Side-chain substitutions in a nanobody against precorrin-2 dehydrogenase

The target was precorrin-2 dehydrogenase from Eubacterium cellulosolvens, modelled as this sequence: MTQKPAFPVFLDLSEKKVVVIGGGDLAQKRVSSLLDFAGAIQVISPSVTKELEELAEKGRIGWLRQEYERDRILDADLVLACTDDPSVNNDAYVACKCLGILVNNCSDAKKCDFHFPEVLHRDRLVVGIFDGEQDRTENGALSEKIKGALEAGGH

The starting binder was a nanobody of 124 residues: QVQLVESGGSLVQPGGSLRLSCAASGRTSLIFTTGWFRQAPGKEREFVAAINVVLGSTNYADSAKGRFTLSRDNTKNTVYLQMNSLKPDDTAVYYCAATRRWTPTTEEEEYDYWGQGTQVTVSS

Folding the sequences together gives this model.
Amino acid sequence: MTQKPAFPVFLDLSEKKVVVIGGGDLAQKRVSSLLDFAGAIQVISPSVTKELEELAEKGRIGWLRQEYERDRILDADLVLACTDDPSVNNDAYVACKCLGILVNNCSDAKKCDFHFPEVLHRDRLVVGIFDGEQDRTENGALSEKIKGALEAGGH
Amino acid sequence: QVQLVESGGSLVQPGGSLRLSCAASGRTSLIFTTGWFRQAPGKEREFVAAINVVLGSTNYADSAKGRFTLSRDNTKNTVYLQMNSLKPDDTAVYYCAATRRWTPTTEEEEYDYWGQGTQVTVSS
């Protein structure tokens, strides 16, 4: 059965809680992209990058310094399973499906209810770029071309 | 949207005790810190105490240390302020407040949600 393509929407996340499981570079990237949008962000990981630690110290995000546990995602609106252990990510995915929580499992593209586009800001304009045939290198190149077009058109 | 309702304010004699409650409803998952502030007649509102409702870590004003204790019941989305050894100077309207900040901040402008207040009166 061929999976239908993701439908692009802009969501109001200002009253939503996002729980991020994991504290590595991918978790940092996702948190950084959500900071100006999500109502609350909580990271669950025994350790995090320095940038994430600084965000927590400033009170911009919550950091629960522990391993993932299913009881810690019950109040999430969205979950990102971003650990380096695919079995932990899959357990979070299964728990979210049972609970009706939207989940992105970074270990398995087929186990994602939503995806992260490349997001470009220009004044009040927000552009999201999602390439369903993703190659991170190719997606970055397309994003740079689109950025260039926006700069040329917007002065 | 978060709503906060304080209860437990009463008239007590000096040396007495009261327990204030702050019940939260609505999108309580957005709240990391709950605090108590008070305002005596003719005075500015001042910080009393705050608790991180996830970790249980606390911050107390000097006037509260040793006499007041915060606790929480996350199953009821409620924070409690146990006030012991009450003095006439503790007479005030006590306000519950909540914030998305992770740390128990003393700055009232950092609190996003406020209750209506509950009156505590300590008189002989």

The site comprised target strands carrying K16, K17, A40 to Q42 and G62 to L64, a helical stretch from A56 to K58, and neighboring loops. Residues are numbered sequentially along each chain, with no antibody numbering scheme. In the starting design, the binder's CDR1 placed R27, S29, L30 and F32 against the target, while CDR3 contributed R100, R101 and W102.

All structures and binding effects described here were computed, not measured in a laboratory. Each variant was made from the baseline, the best design up to that point, and compared with it.

The substitution V54L, in the binder's CDR2, was predicted to impair binding severely. The valine had only grazed target Q42 and L64, yet with leucine the model found no reliable binding arrangement. Leucine branches one carbon farther from the backbone, which may have suited this spot poorly, but such light contacts do not explain so large an effect.

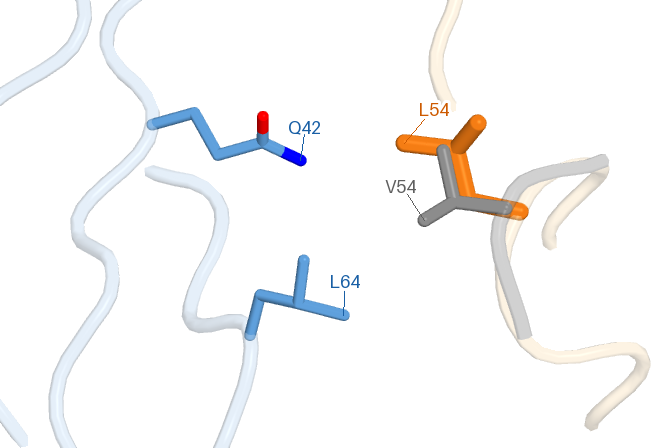
V54L is shown near target Q42 and L64, with the old side chain gray, the new one orange and target residues blue. Only one of the repeated predictions is pictured each time, with dashes for its possible hydrogen bonds; the text follows the consensus of the predictions, so the two can differ.

R27G, in CDR1, was also strongly disfavored by the calculation. The arginine had formed a salt bridge with target D77 and a hydrogen bond to the backbone of target E15. Glycine has no side chain to make either bond and adds flexibility to a loop, which probably explains why the variant could not be placed with confidence.

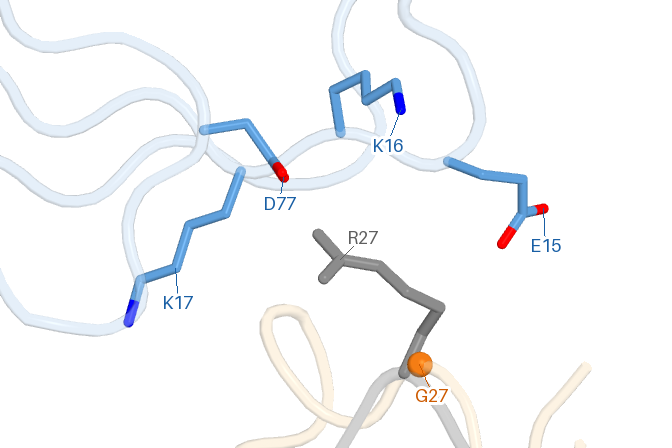
R27G is laid onto the baseline pose beside target E15, K16, K17 and D77.

For R101K, in CDR3, the predicted effect was negative. The arginine had donated a hydrogen bond to the backbone of target K58, and the lysine variant gave no dependable complex. Since both residues are positively charged, the position seemed to need more than charge, perhaps the reach and planar bonding geometry of arginine's guanidinium group.

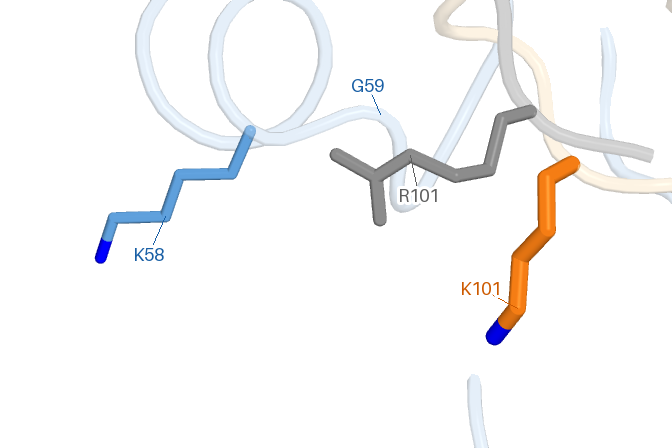
R101K is shown with target K58 and G59.

F32S, in CDR1, ranked far worse than the baseline. The phenyl ring had rested on target A40 and G62, whose minimal side chains leave room for a flat group to approach the backbone. Serine is small and polar and presumably left this patch uncovered, and the binder's placement became uncertain.

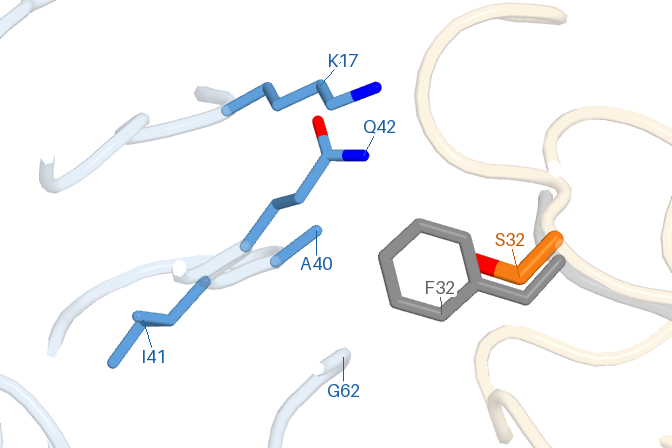
F32S is shown with target K17, A40, I41, Q42 and G62.

At the same position, F32Y had a large negative predicted effect. Tyrosine retained the ring that had lain against target A40 and G62, but no convincing complex emerged. Its added hydroxyl may have been crowded or buried without a partner. Together, the serine and tyrosine variants suggested a need for a wholly nonpolar side chain of about phenylalanine's size.

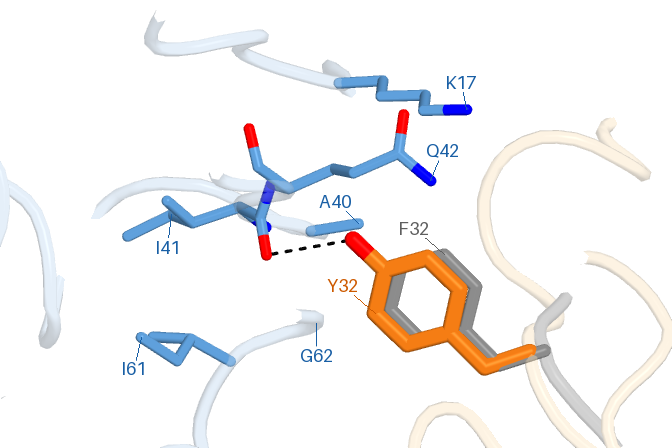
F32Y is shown among target K17, A40, I41, Q42, I61 and G62.

W102F, in CDR3, was predicted to impair binding. The tryptophan had packed against target G62 and W63, whereas the phenylalanine variant had no well-defined pose. A single ring probably covered less of this strand than the fused rings of the indole.

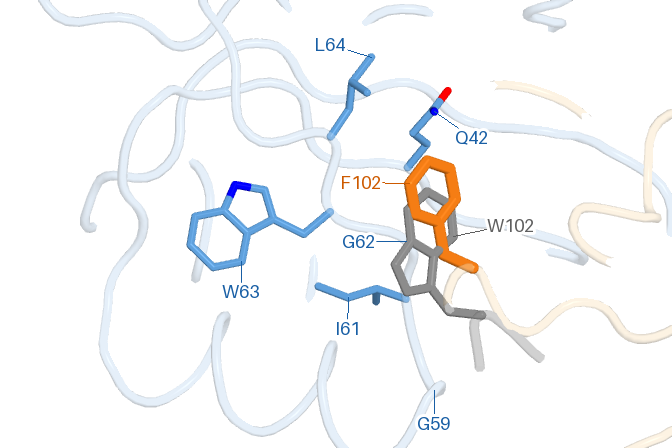
W102F is shown with target Q42, G59 and I61 to L64.

The calculation disfavored W102L heavily. Again no trustworthy pose replaced the one in which tryptophan met target G62 and W63. Leucine is hydrophobic but has no broad, flat face, so hydrophobicity alone appeared insufficient here.

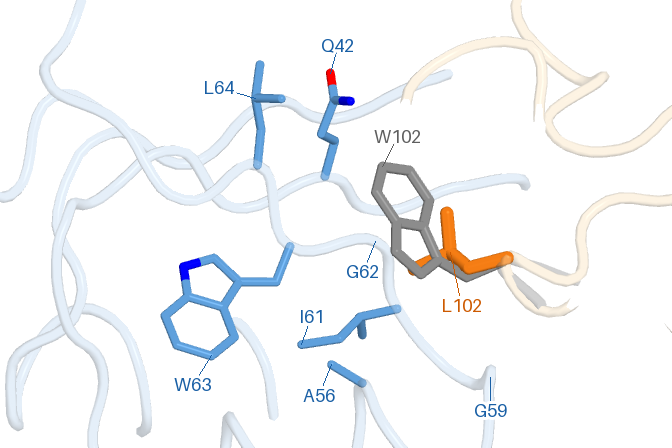
W102L is overlaid on the baseline pose with target Q42, A56, G59 and I61 to L64.

L55V, in CDR2, was predicted to improve binding. Both the old leucine and the new valine just brushed target L64, so the contacts did not account for the gain. The shorter side chain, branched next to the backbone, may have helped the loop settle. This variant became the baseline.

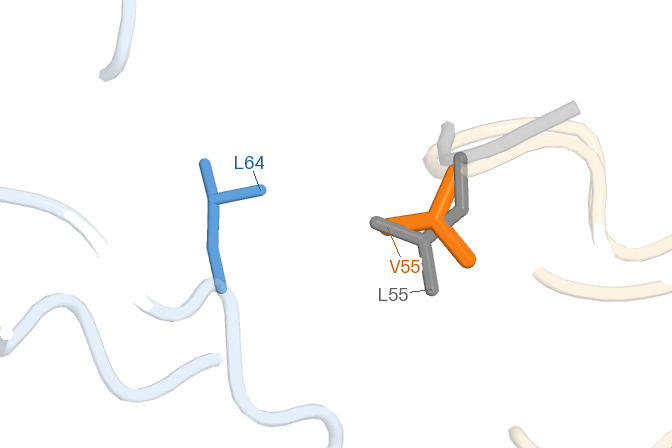
L55V is shown beside target L64.

D112N, in CDR3, left the ranking essentially unchanged. Neither aspartate nor asparagine made a persistent contact with the target, so removing the negative charge apparently mattered little at this position. The baseline kept D112.

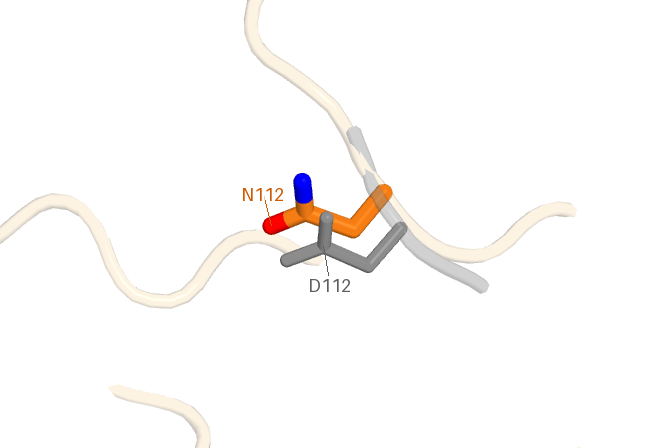
D112N is shown with no target residue close enough to draw.

For L30Q, in CDR1, the predicted effect was strongly negative. In the baseline, the leucine lay against target E15, K16, K17 and G39, and with glutamine the model could not settle on a complex. Although most of those neighbors are charged, their side chains have hydrocarbon stems that can pack against leucine. A polar amide was probably a poor match for that surface.

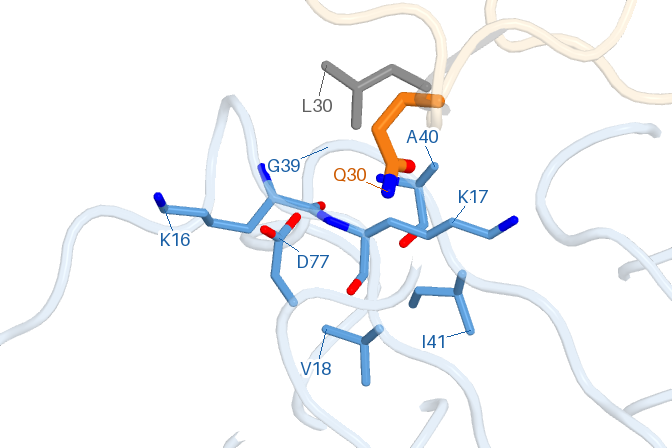
L30Q is superposed on the baseline pose with target K16, K17, V18, G39, A40, I41 and D77.

V54A, in CDR2, ranked much worse. The valine's slight contacts with target Q42 and L64 gave way to an uncertain pose. Shortening this side chain had thus fared as poorly as changing it to leucine. Valine may have been supporting the loop's shape, a role that its contacts with the target would not reveal.

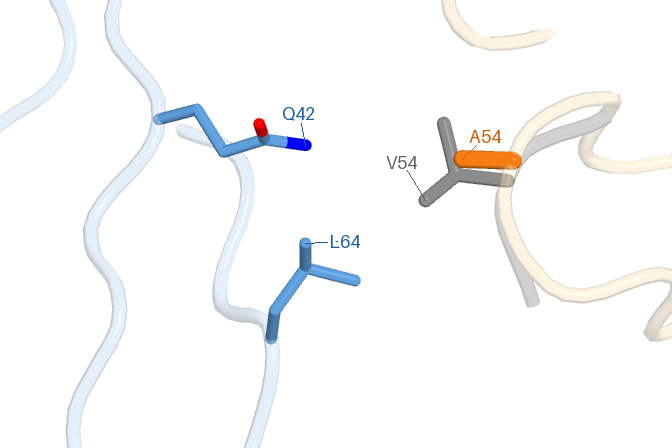
V54A is shown near target Q42 and L64.

The calculation favored T99S, in CDR3. Neither threonine nor serine steadily touched the target, leaving the gain without a direct explanation. Removing a methyl group while keeping the hydroxyl might have eased the positioning of the adjacent binder residues R100 to W102. The substitution was carried forward, making the baseline L55V/T99S.

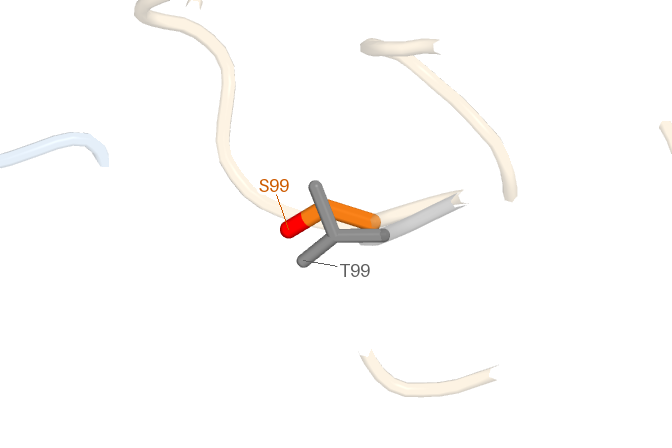
T99S is shown with no target residue within drawing range.

V54M had little predicted effect on binding. In this baseline the valine lightly touched target Q42, L64 and R72, while methionine grazed only Q42. Its unbranched, flexible chain may have adapted where leucine could not and supplied bulk that alanine lacked, although those variants had been made on earlier baselines. V54 was retained.

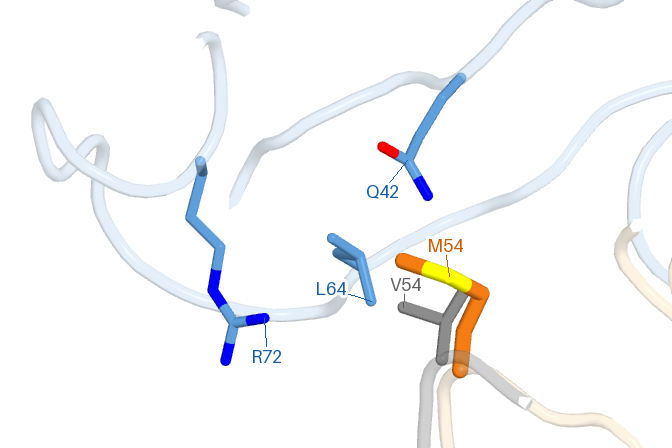
V54M is shown with target Q42, L64 and R72.

P104V, in CDR3, ranked better than the baseline. Neither residue made a lasting target contact, but the surrounding loop engaged differently. Binder T103 now packed against target G59, while binder R100 lost its packing and its hydrogen bond at target G39. Proline restricts the backbone, so replacing it plausibly let CDR3 shift toward the G59 loop. The baseline became L55V/T99S/P104V.

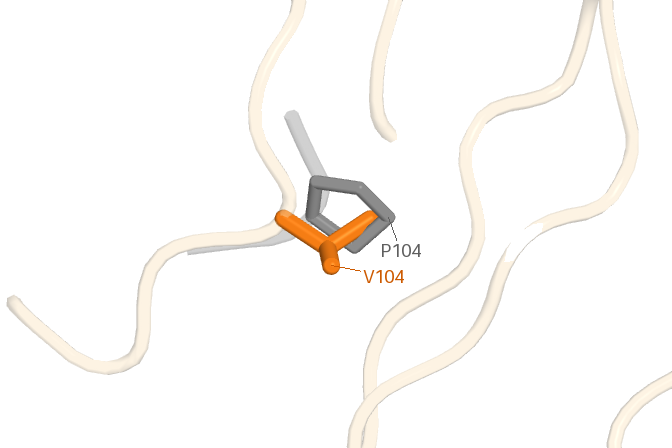
P104V is shown with no target residue near enough to appear.

R27L was disfavored by the calculation. Leucine packed against target E15 but could not reproduce arginine's hydrogen bond to that residue's backbone or its salt bridge with target D77. Binder R100 also lost its salt bridge with E15. Taken with R27G, this suggested that nonpolar bulk could not substitute for the charged, hydrogen-bonding tip of arginine.

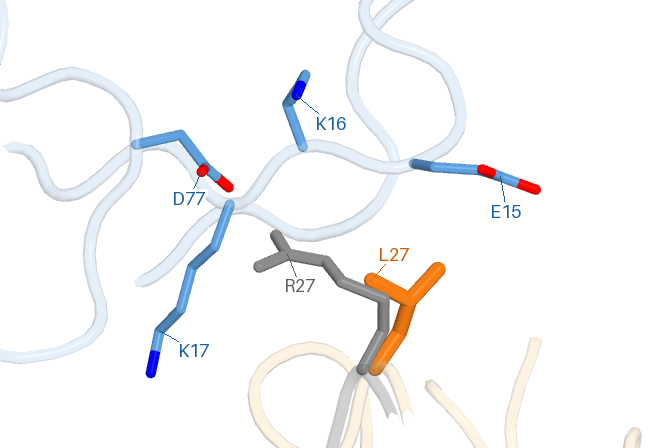
R27L is shown with target E15, K16, K17 and D77.

The predicted effect of L30F was negative. Of the leucine's partners, target E15, K16, K17 and G39, phenylalanine kept only E15. Binder R27 lost its hydrogen bond to the E15 backbone, and binder F32 left target Q42 and G62 for I41. New packing of binder S29 on target K17 and binder R100 on target G39 evidently did not compensate. The larger, rigid ring seemed to displace CDR1, implying that shape mattered here as well as nonpolar character.

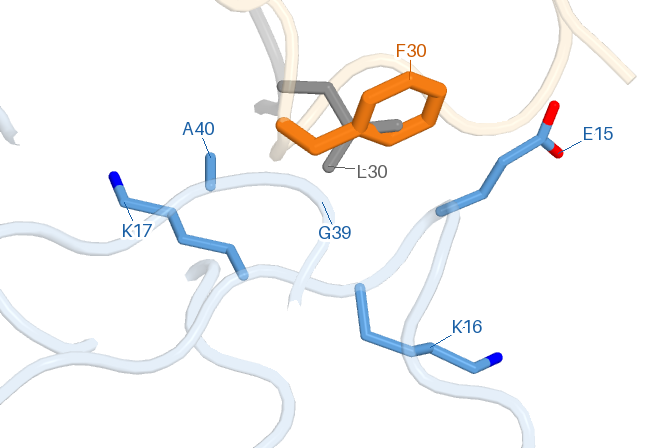
L30F is shown with target E15, K16, K17, G39 and A40.

T103Q, in CDR3, was predicted to impair binding. The threonine had packed against target G59, whereas the longer glutamine hydrogen-bonded to the backbone of target A56 and E57 and packed on E57. Meanwhile binder W102 lost the backbone-to-backbone hydrogen bond it had with G59 in the baseline, along with its packing on G59 and I61. The new bonds probably came at the cost of unseating this neighbor.

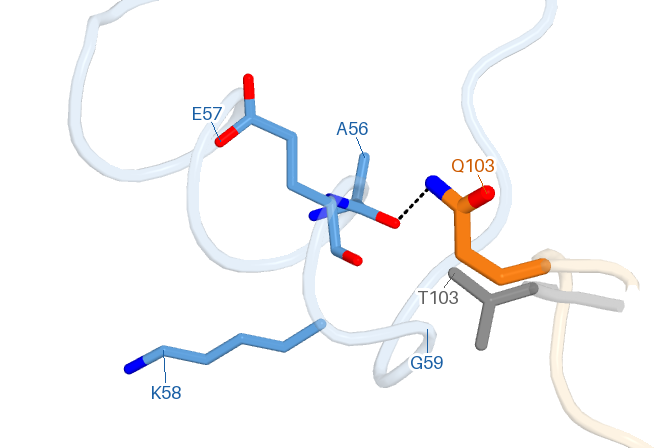
T103Q is shown beside target A56, E57, K58 and G59.

W102S ranked below the baseline. Serine kept the main-chain hydrogen bond with target G59 and added hydrogen bonds to the backbone of target A56 and I61, but the tryptophan's packing across G59, I61, G62 and W63 was gone. Binder T103 also lost contact with G59, and binder R101 came close to the like-charged target R60. As with phenylalanine and leucine, the likely cost was the loss of the broad indole surface.

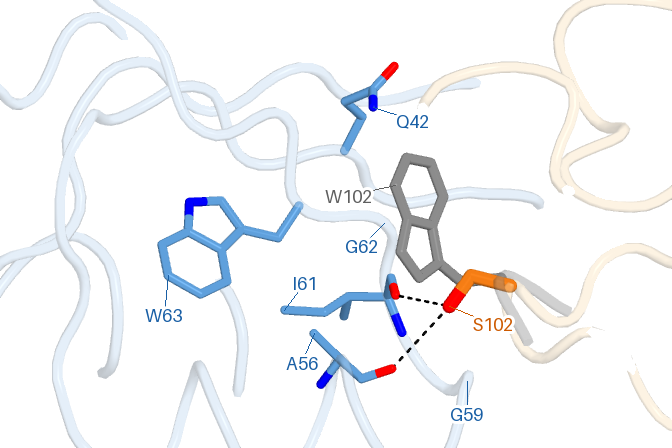
W102S is shown with target Q42, A56, G59, I61, G62 and W63.

The best design overall was L55V/T99S/P104V. It ranked far better than the starting nanobody, although its predicted interface was only moderately confident.

Its sequence was: QVQLVESGGSLVQPGGSLRLSCAASGRTSLIFTTGWFRQAPGKEREFVAAINVVVGSTNYADSAKGRFTLSRDNTKNTVYLQMNSLKPDDTAVYYCAASRRWTVTTEEEEYDYWGQGTQVTVSS

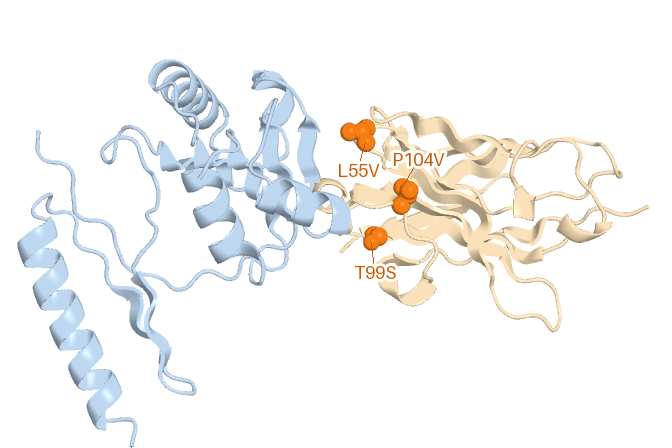
The whole final complex is shown with the target pale blue, the binder pale orange and the side chains that differ from the start as orange spheres.

Against this target, the predictions favored a CDR1 that combined polar anchoring with closely fitted nonpolar packing. Binder position 27 called for arginine, bonded to target D77 and the E15 backbone. Position 30 called for a compact aliphatic side chain, leucine, against target E15, K16, K17 and G39, and position 32 for phenylalanine over target A40, Q42 and G62. Binder S29 rested on target D75 but was never varied.

In CDR3, the predictions favored arginine at 101 for the backbone of target K58, the broad ring system of tryptophan at 102 across target G59, I61, G62 and W63, and the short threonine at 103 against G59. Binder R100, also never varied, formed a salt bridge with target E15 and a hydrogen bond to the S14 backbone.

The calculation disfavored removing either tested arginine, putting polar groups at 30 or 32, enlarging 30, shrinking 102, and gaining hydrogen bonds at the expense of the tryptophan's packing. At 54 it accepted valine or methionine but disfavored alanine and leucine, so even a light contact was no assurance that a position was free to change. The predicted gains came from V55, S99 and V104, which touched the target slightly or not at all and may have helped the loops present the side chains that carried the interface.